# Nanobody substitutions against a Bacteroidota DNA methylase

This site asks a binder to cover greasy side chains while accommodating the charged and polar groups around them. On the target, a DNA methylase from Bacteroidota (possibly a single domain of it), hydrophobic residues from a strand and a helix lie beside carboxylates, amides and basic side chains.

Target sequence: MRRLYKKYLNTYAAVHRNNSTKAEVRLWCEVLRKRQLRGFRFRRQVPLGKFIADFYCQELNLVIEVDGYTHDTYLETIENDREKDAFFERMNLKVLRFSDDQVFNNIDDIREVLENYASSFPEKK

Starting nanobody: QVQLQESGGGLVQAGGSLRLSCAASGSVLIRYNTGWYRQAPGKQREFVAISHRSVYVLAGSVKGRFTISRDNAKNTVYLQMNSLEPEDTAVYYCNVERDGKSYWGQGTQVTVSA

Predicted starting complex, target first:
């Protein structure tokens, strides 16, 4: 009886740790997919060298990363982000990192940041 | 035409702090991405920070050490740099961008000695 209850609690903890995935989905659906951002095509979970970019647009030379709260609190994760960003910058890719909080609470302002960046490139629509 | 003037650069020992300022002409900060880039000797100009409305974005290399802020009444953006490392040595540029236009300041030198 109580062993099943512990398994049930572990399942609940796993569900609650998915907030960064939800923020990624929201940014994708509301801003990036279907060429919403000035006609530019973004791809999800793109392998670039030894790293995986959350979102990538070749025409904008842009990588977008969404960082969860737990991502920011682990020292090991911070060091990995520095290495990943340095790798992308050597490839002449701009990296913009947004937190889960910014995506959930400030999505329209994120859209404006990205539109202002993209406005210096030839529009695809 | 947008005019940008950086200030606050200088020489500092590792572990120290500096605060950069960028004064902009007109009401640029309300409408534009406003931010900071830097260029170390022999390297490409790299992104440091952007501010626009309620959004603030920091490069991974400076996250946790640098803070970007702004004062819209003074039309000024700030970069607070703490826990400086020799690798932060660079010319720091203020930048604004919108509607296919990008404007740069003259740059201010930051040198971090060991």
């Amino acid at each position: 009886m109580r062993r099943l209850y512990k398994k049930y609690l572990n399942t609940y903890a796993a569900v609650h740790r998915n907030n960064s995935t939800k923020a990624e989905v929201r940014l994708w659906c509301e801003v990036l997919r279907k060429r919403q951002l000035r006609g530019f095509r973004f791809r999800r979970q793109v392998p670039l060298g030894k790293f995986i970019a959350d979102f990538y647009c070749q025409e904008l030379n842009l990588v977008i990363e969404v960082d969860g709260y737990t991502h920011d609190t682990y020292l090991e994760t911070i060091e990995n982000d520095r290495e990943k960003d340095a790798f992308f910058e050597r490839m002449n890719l701009k990296v913009l990192r947004f937190s889960d909080d910014q995506v959930f609470n400030n999505i329209d302002d994120i859209r404006e940041v990205l539109e202002n960046y993209a406005s210096s490139f030839p529009e695809k629509k | 035409q947008v005019q940008l003037q950086e200030s606050g650069g200088g020489l500092v020992q590792a572990g120290g702090s500096l605060r950069l300022s960028c004064a902009a002409s007109g009401s640029v900060l309300i409408r534009y991405n406003t931010g900071w880039y830097r260029q170390a000797p022999g390297k490409q100009r790299e992104f440091v920070a952007i501010s626009h409305r309620s959004v603030y974005v920091l490069a991974g290399s400076v996250k946790g050490r640098f803070t970007i802020s702004r004062d819209n009444a003074k039309n000024t953006v700030y970069l607070q740099m703490n826990s400086l490392e020799p690798e932060d040595t660079a010319v720091y540029y203020c930048n604004v961008e919108r509607d296919g236009k990008s404007y740069w300041g003259q740059g201010t030198q930051v040198t971090v000695s060991a």

Numbering runs sequentially along each chain and follows no antibody convention. All structures and effects on binding described here are computed predictions, not measurements. Each mutant is made from, and compared with, the best design so far.

## V55→I

Binder V55, in CDR2, rests against target F98, D109, I110 and V113, where strand meets helix. The isoleucine mutant ranks higher and becomes the best design so far. I55 keeps these neighbours and reaches target Q102, while binder R53 gains a salt bridge to D109. The extra carbon probably fills this largely hydrophobic patch better, outweighing losses elsewhere, including a hydrogen bond from the binder's Y56 backbone to Q102.

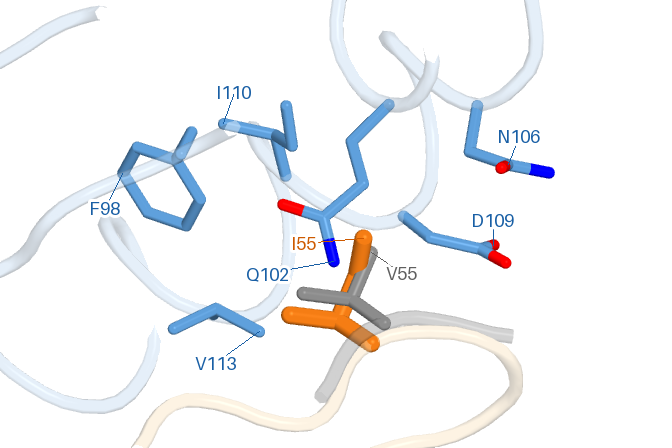
V55→I near target F98, Q102, D109, I110 and V113, with the old side chain gray, the new one orange and target residues blue. The close-ups each come from a single predicted structure, whose polar contacts are dashed; the description keeps to bonds found in a majority of the models.

## R53→D

In CDR2, binder R53 forms salt bridges with target D109 and E112. Aspartate here is expected to reduce affinity and is not kept. The bridges disappear, and D53 places its negative charge near D109. Binder R31 picks up E112, but that apparently cannot offset a charge reversal facing this acidic stretch of helix.

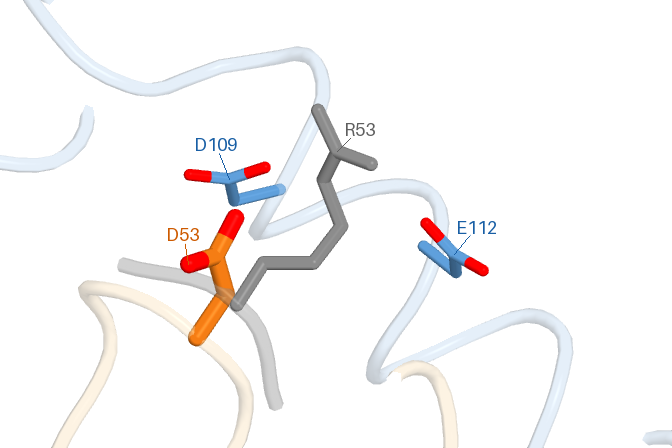
R53→D beside target D109 and E112.

## S54→A

Binder S54, also in CDR2, hydrogen-bonds to target N106 and D109. With alanine the modelled interaction is essentially unchanged, and serine stays. A54 touches N106 and retains the backbone hydrogen bond to D109, suggesting that the hydroxyl contributes little.

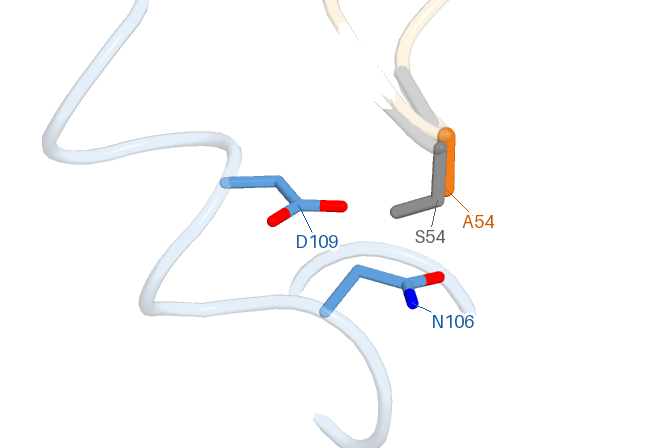
S54→A beside target N106 and D109.

## N33→F

The binder's CDR1 residue N33 lies against target V113 and N116, hydrogen-bonding to the backbone of the former and to the latter. Phenylalanine is predicted to be severely damaging and is discarded. The mutant cannot be placed reliably on the target, so its contacts are unknown. A ring may be too large for a position so close to the helix.

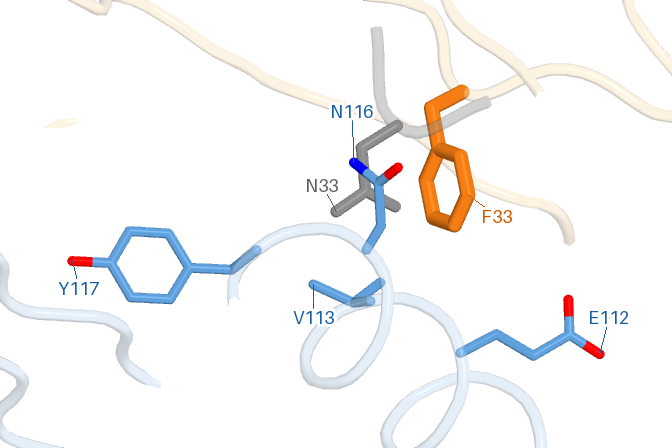
N33→F with target E112, V113, N116 and Y117.

## R53→P

Binder R53 lies along target D109 and E112, pairing with both charges. The proline mutant ranks far lower, so arginine remains. No trustworthy binding arrangement emerges. Like aspartate, proline removes the positive charge, and its constrained backbone may also distort CDR2.

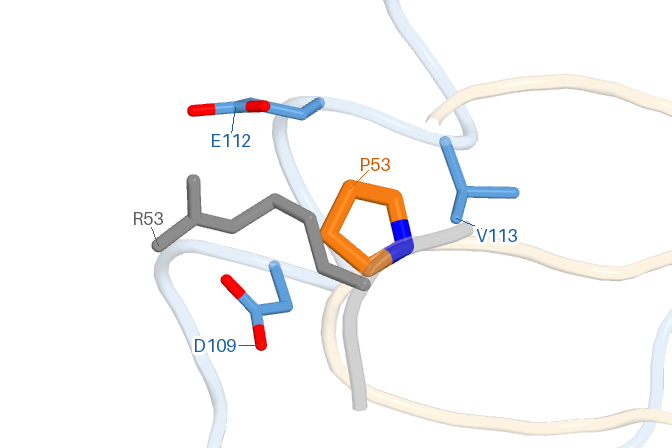
R53→P overlaid on the earlier design's pose, with target D109, E112 and V113.

## E97→Y

Binder E97, in CDR3, contacts target Y117. With tyrosine the modelled interaction gets much stronger, and this mutant, which also carries I55, becomes the best design so far.

The nanobody shifts on the target. Y97 hydrogen-bonds to target R38 and E115 and lies against E115, N116 and S119. Binder Y37 trades its hydrogen bond with target K94 for bonds to N116, and binder N33 switches from the backbone of V113 to that of E112. Binder E46 also escapes the like charge of target E89. A broad ring tipped with a hydroxyl that can donate and accept plausibly suits this polar surface, although the gain may belong to the whole rearrangement.

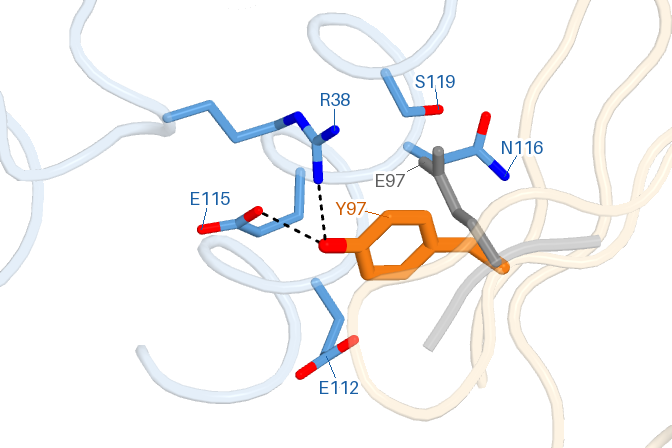
E97→Y with target R38, E112, E115, N116 and S119, the old binder overlaid on the new pose.

## N33→I

Binder N33 now sits against target E112 and N116, hydrogen-bonding to N116 and the E112 backbone. Isoleucine is expected to reduce affinity sharply and is dropped. The prediction settles on no dependable complex. Crowding could be responsible, as with phenylalanine, though both substitutions also remove the hydrogen-bonding amide.

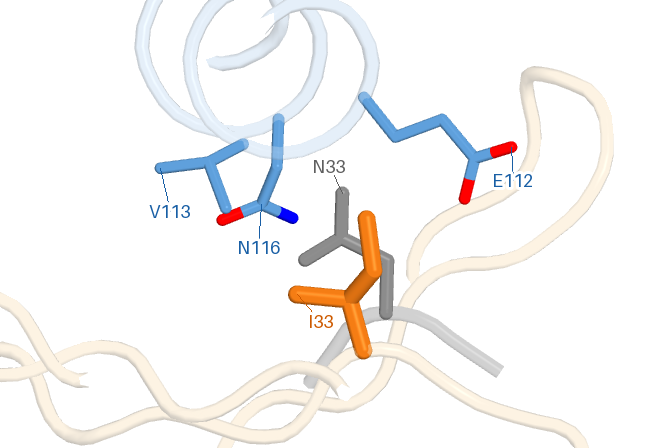
N33→I with target E112, V113 and N116.

## N33→Y

Tyrosine replaces the same binder asparagine, next to target E112 and N116. This mutant ranks far below the best design so far and is set aside. Its placement is too uncertain for contacts to be read. Adding a hydroxyl evidently does not make a ring acceptable here, which fits a shortage of space.

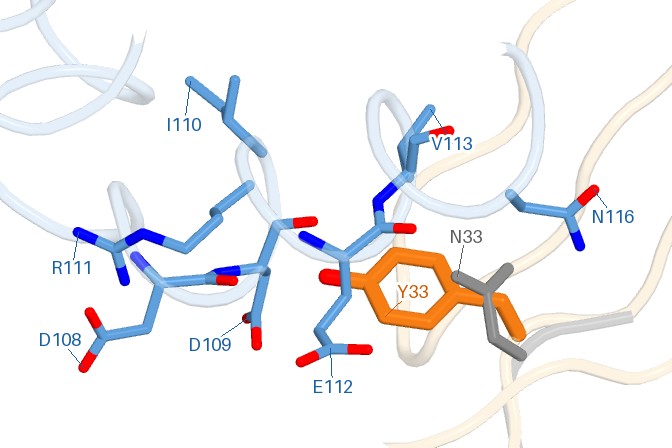
N33→Y overlaid on the earlier design's pose, with target D109, E112, V113 and N116 among the residues drawn.

## S102→T

Binder S102, in CDR3, only grazes target S119. Threonine is predicted to be tolerated without clear benefit, so serine is retained. T102 forms a hydrogen bond to S119, but such a bond at the rim of an interface may be worth little more than the bonds to water it replaces.

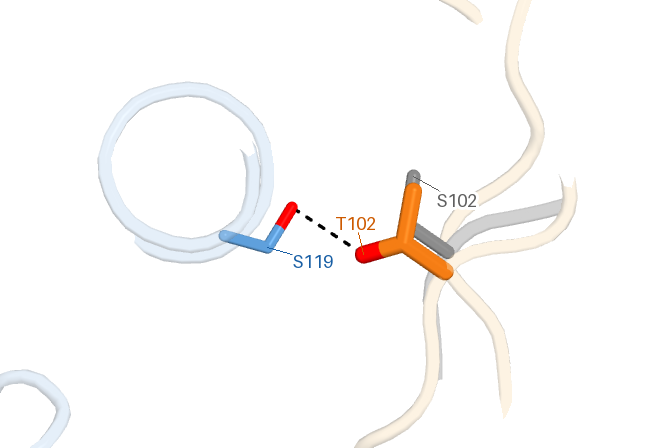
S102→T beside target S119.

## I50→L

Binder I50, in CDR2, nestles against target V113, N116 and Y117. The modelled interaction gets much weaker with leucine, and the substitution is not adopted. L50 touches the same residues, while the binder's G100 backbone loses a hydrogen bond to target R38. These contacts hardly explain so large a drop. The fit may depend on isoleucine's shape, with its branch close to the backbone.

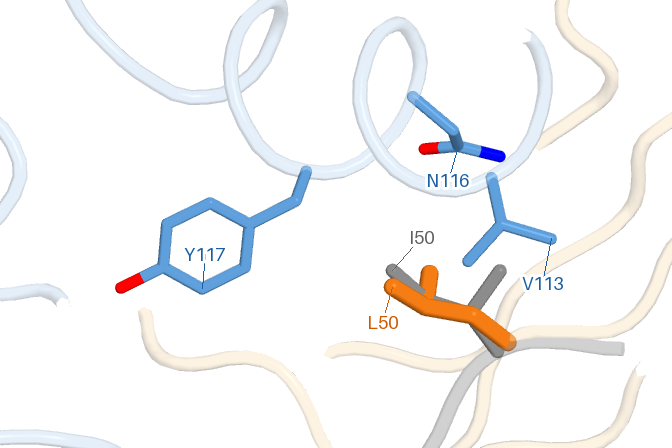
I50→L against target V113, N116 and Y117.

## Y97→Q

Binder Y97 hydrogen-bonds to target R38 and E115 and covers N116 and S119. Glutamine is predicted to be highly damaging, so tyrosine stays. The pose shifts, leaving Q97 just brushing target K94, N116 and Y117, and binder N33 and Y37 return to their original hydrogen-bond partners. Since glutamine is uncharged, tyrosine's predicted advantage probably comes from its own bulk and reach, beyond merely removing the original glutamate's charge.

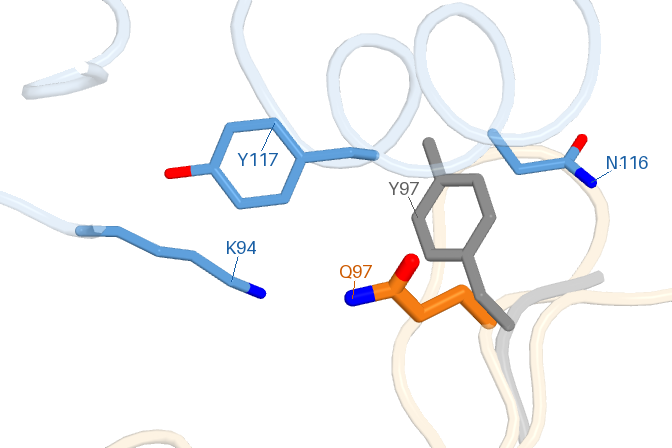
Y97→Q with target K94, N116 and Y117, the old binder overlaid on the new pose.

## G35→S

Binder G35, in CDR1, makes only faint contact with target N116. The serine mutant ranks far lower and is not carried forward. S35 hydrogen-bonds to N116, but binder Y37 loses a bond to that residue, and binder I50 and I55 lose touch with target Y117 and F98, respectively. Even a small side chain seems to disturb the surrounding fit.

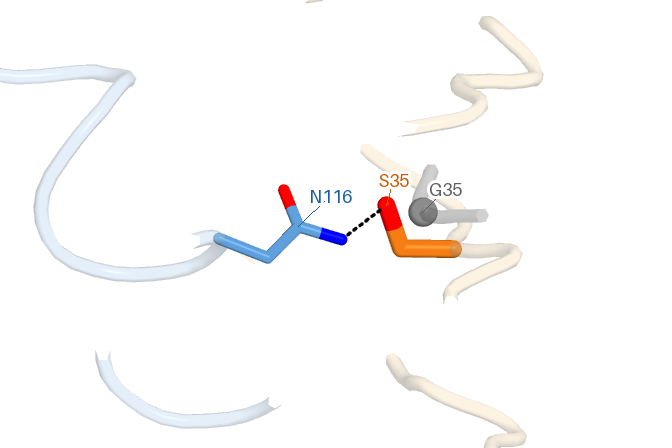
G35→S beside target N116.

## N95→R

In CDR3, binder N95 hydrogen-bonds to target N116. Arginine is expected to lower affinity greatly, and asparagine is kept. R95 bonds to N116 and S119 and reaches S120. However, binder Y97 loses its bond to target E115, binder G100 its bond to R38, and binder I55 its contact with F98. The long side chain likely makes its contacts at the expense of more valuable ones.

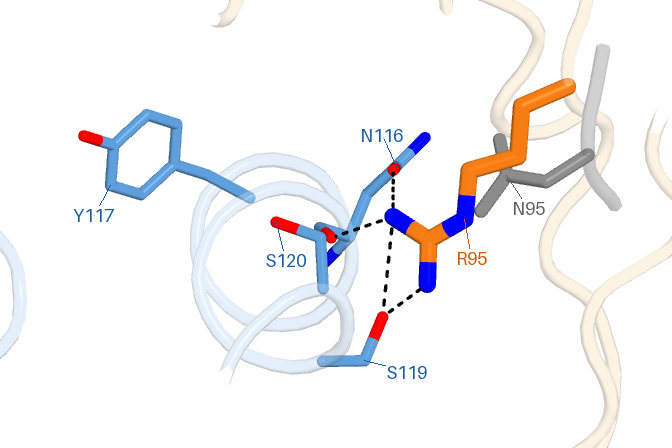
N95→R with target N116, Y117, S119 and S120.

## N33→T

Threonine takes the place of binder N33, whose hydrogen bonds go to target N116 and the E112 backbone. The mutant ranks about level, leaving the best design so far unchanged. T33 touches N116 without either bond, and binder I55 gains contact with target N106. The amide's bonds thus appear dispensable when the replacement is compact.

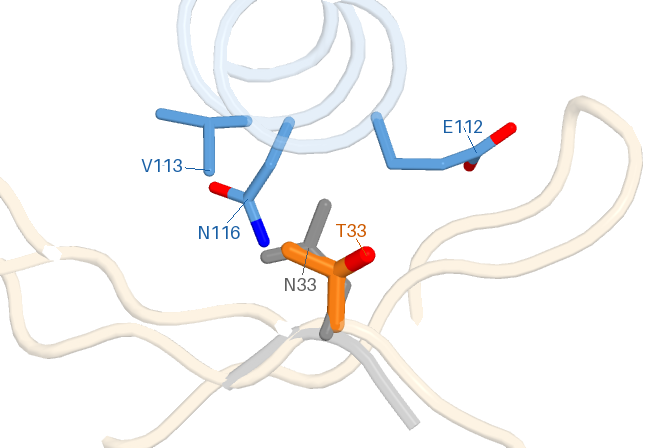
N33→T with target E112, V113 and N116.

## V57→L

Binder V57, in CDR2, contacts target L96 and F98 on the strand and V113 on the helix. Leucine makes the modelled interaction much weaker and is rejected. L57 keeps the strand contacts but loses V113. Binder I50 parts from target Y117, I55 from F98, and Y37 loses its bond to the N116 backbone. The longer side chain may prop the surfaces apart.

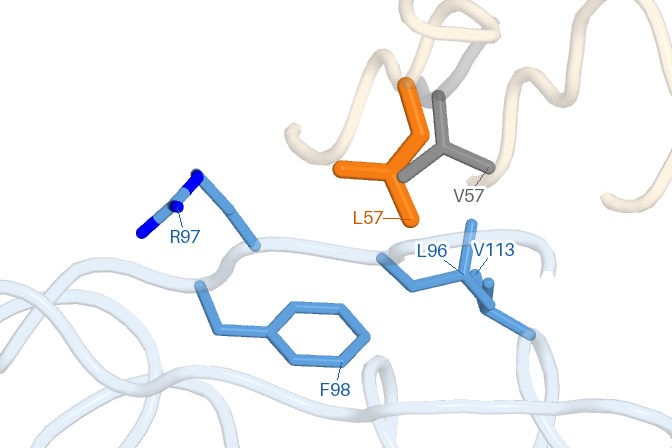
V57→L with target L96, R97, F98 and V113.

## N33→V

Binder N33, hydrogen-bonded to the target helix at E112 and N116, is exchanged for valine. Predicted affinity is about the same, and asparagine remains. V33 touches both residues without hydrogen bonds. Together with threonine, this points to size mattering more than polarity, although the steep penalty for isoleucine, only one carbon larger, is not explained in detail. The bond from binder G100 to target R38 also disappears here, so its loss alone is unlikely to account for other mutants' declines.

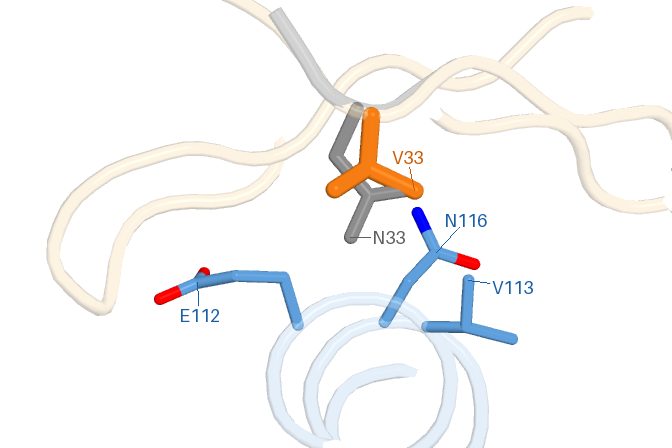
N33→V with target E112, V113 and N116.

## I50→F

Binder I50 occupies the surface formed by target V113, N116 and Y117. Phenylalanine is predicted to be very damaging and is not retained. F50 meets the same residues, but binder I55 loses target V113, Y37 loses S120, and G100 loses its bond to R38. The ring probably displaces its neighbours. As with leucine, being hydrophobic appears insufficient without the matching shape.

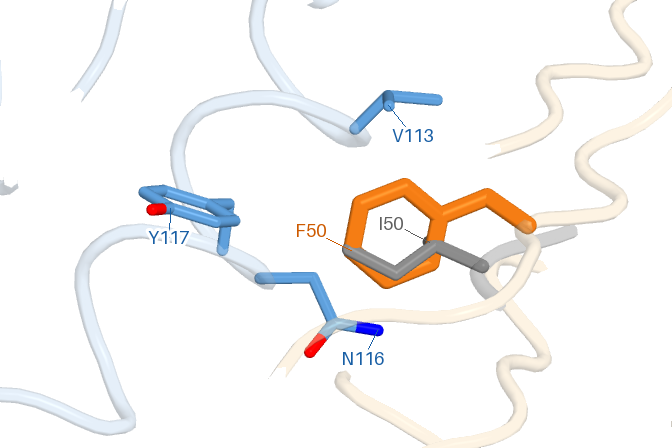
I50→F against target V113, N116 and Y117.

## The resulting design

The best design overall carries V55→I + E97→Y. It ranks far higher than the starting nanobody, and its interface is predicted with confidence.

Final sequence: QVQLQESGGGLVQAGGSLRLSCAASGSVLIRYNTGWYRQAPGKQREFVAISHRSIYVLAGSVKGRFTISRDNAKNTVYLQMNSLEPEDTAVYYCNVYRDGKSYWGQGTQVTVSA

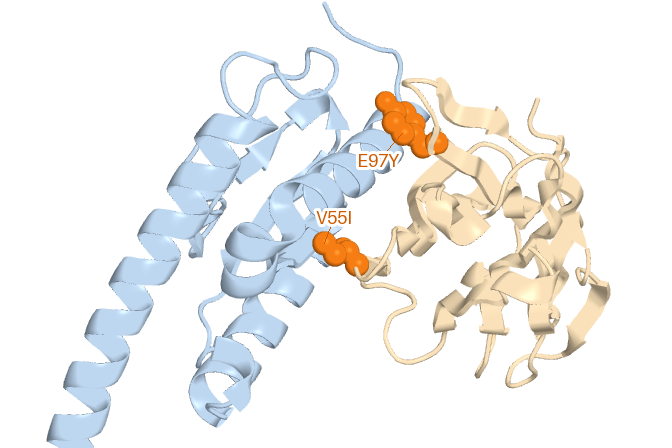
The final complex, with the target pale blue, the binder pale orange and the side chains that differ from the start as orange spheres.

## What this target wants from a binder

The predictions favor closely fitted aliphatic side chains over target L96, F98, I110, V113 and Y117: isoleucine at binder positions 50 and 55 and valine at 57. They also favor tyrosine at binder 97, spanning target R38, E115, N116 and S119, and arginine at binder 53, facing the acidic D109. In the final model, the binder's framework adds support, with F47 against target K94, L96 and Y117, and E46 paired with K94, though neither position was varied.

Around target N116, which hydrogen-bonds to binder N33, Y37 and N95, the predictions favor restraint in size. Binder 35 does better as glycine and 95 as asparagine, while 33 accepts asparagine, threonine or valine. Binder 54 and 102 tolerate the small changes tried.

The substitutions to avoid, on these predictions, are isoleucine or aromatic rings at binder 33, leucine or phenylalanine at 50, leucine at 57, aspartate or proline at 53, and glutamate or glutamine at 97. Serine at 35 and arginine at 95 are also disfavored, since their new hydrogen bonds come with losses in the surrounding fit.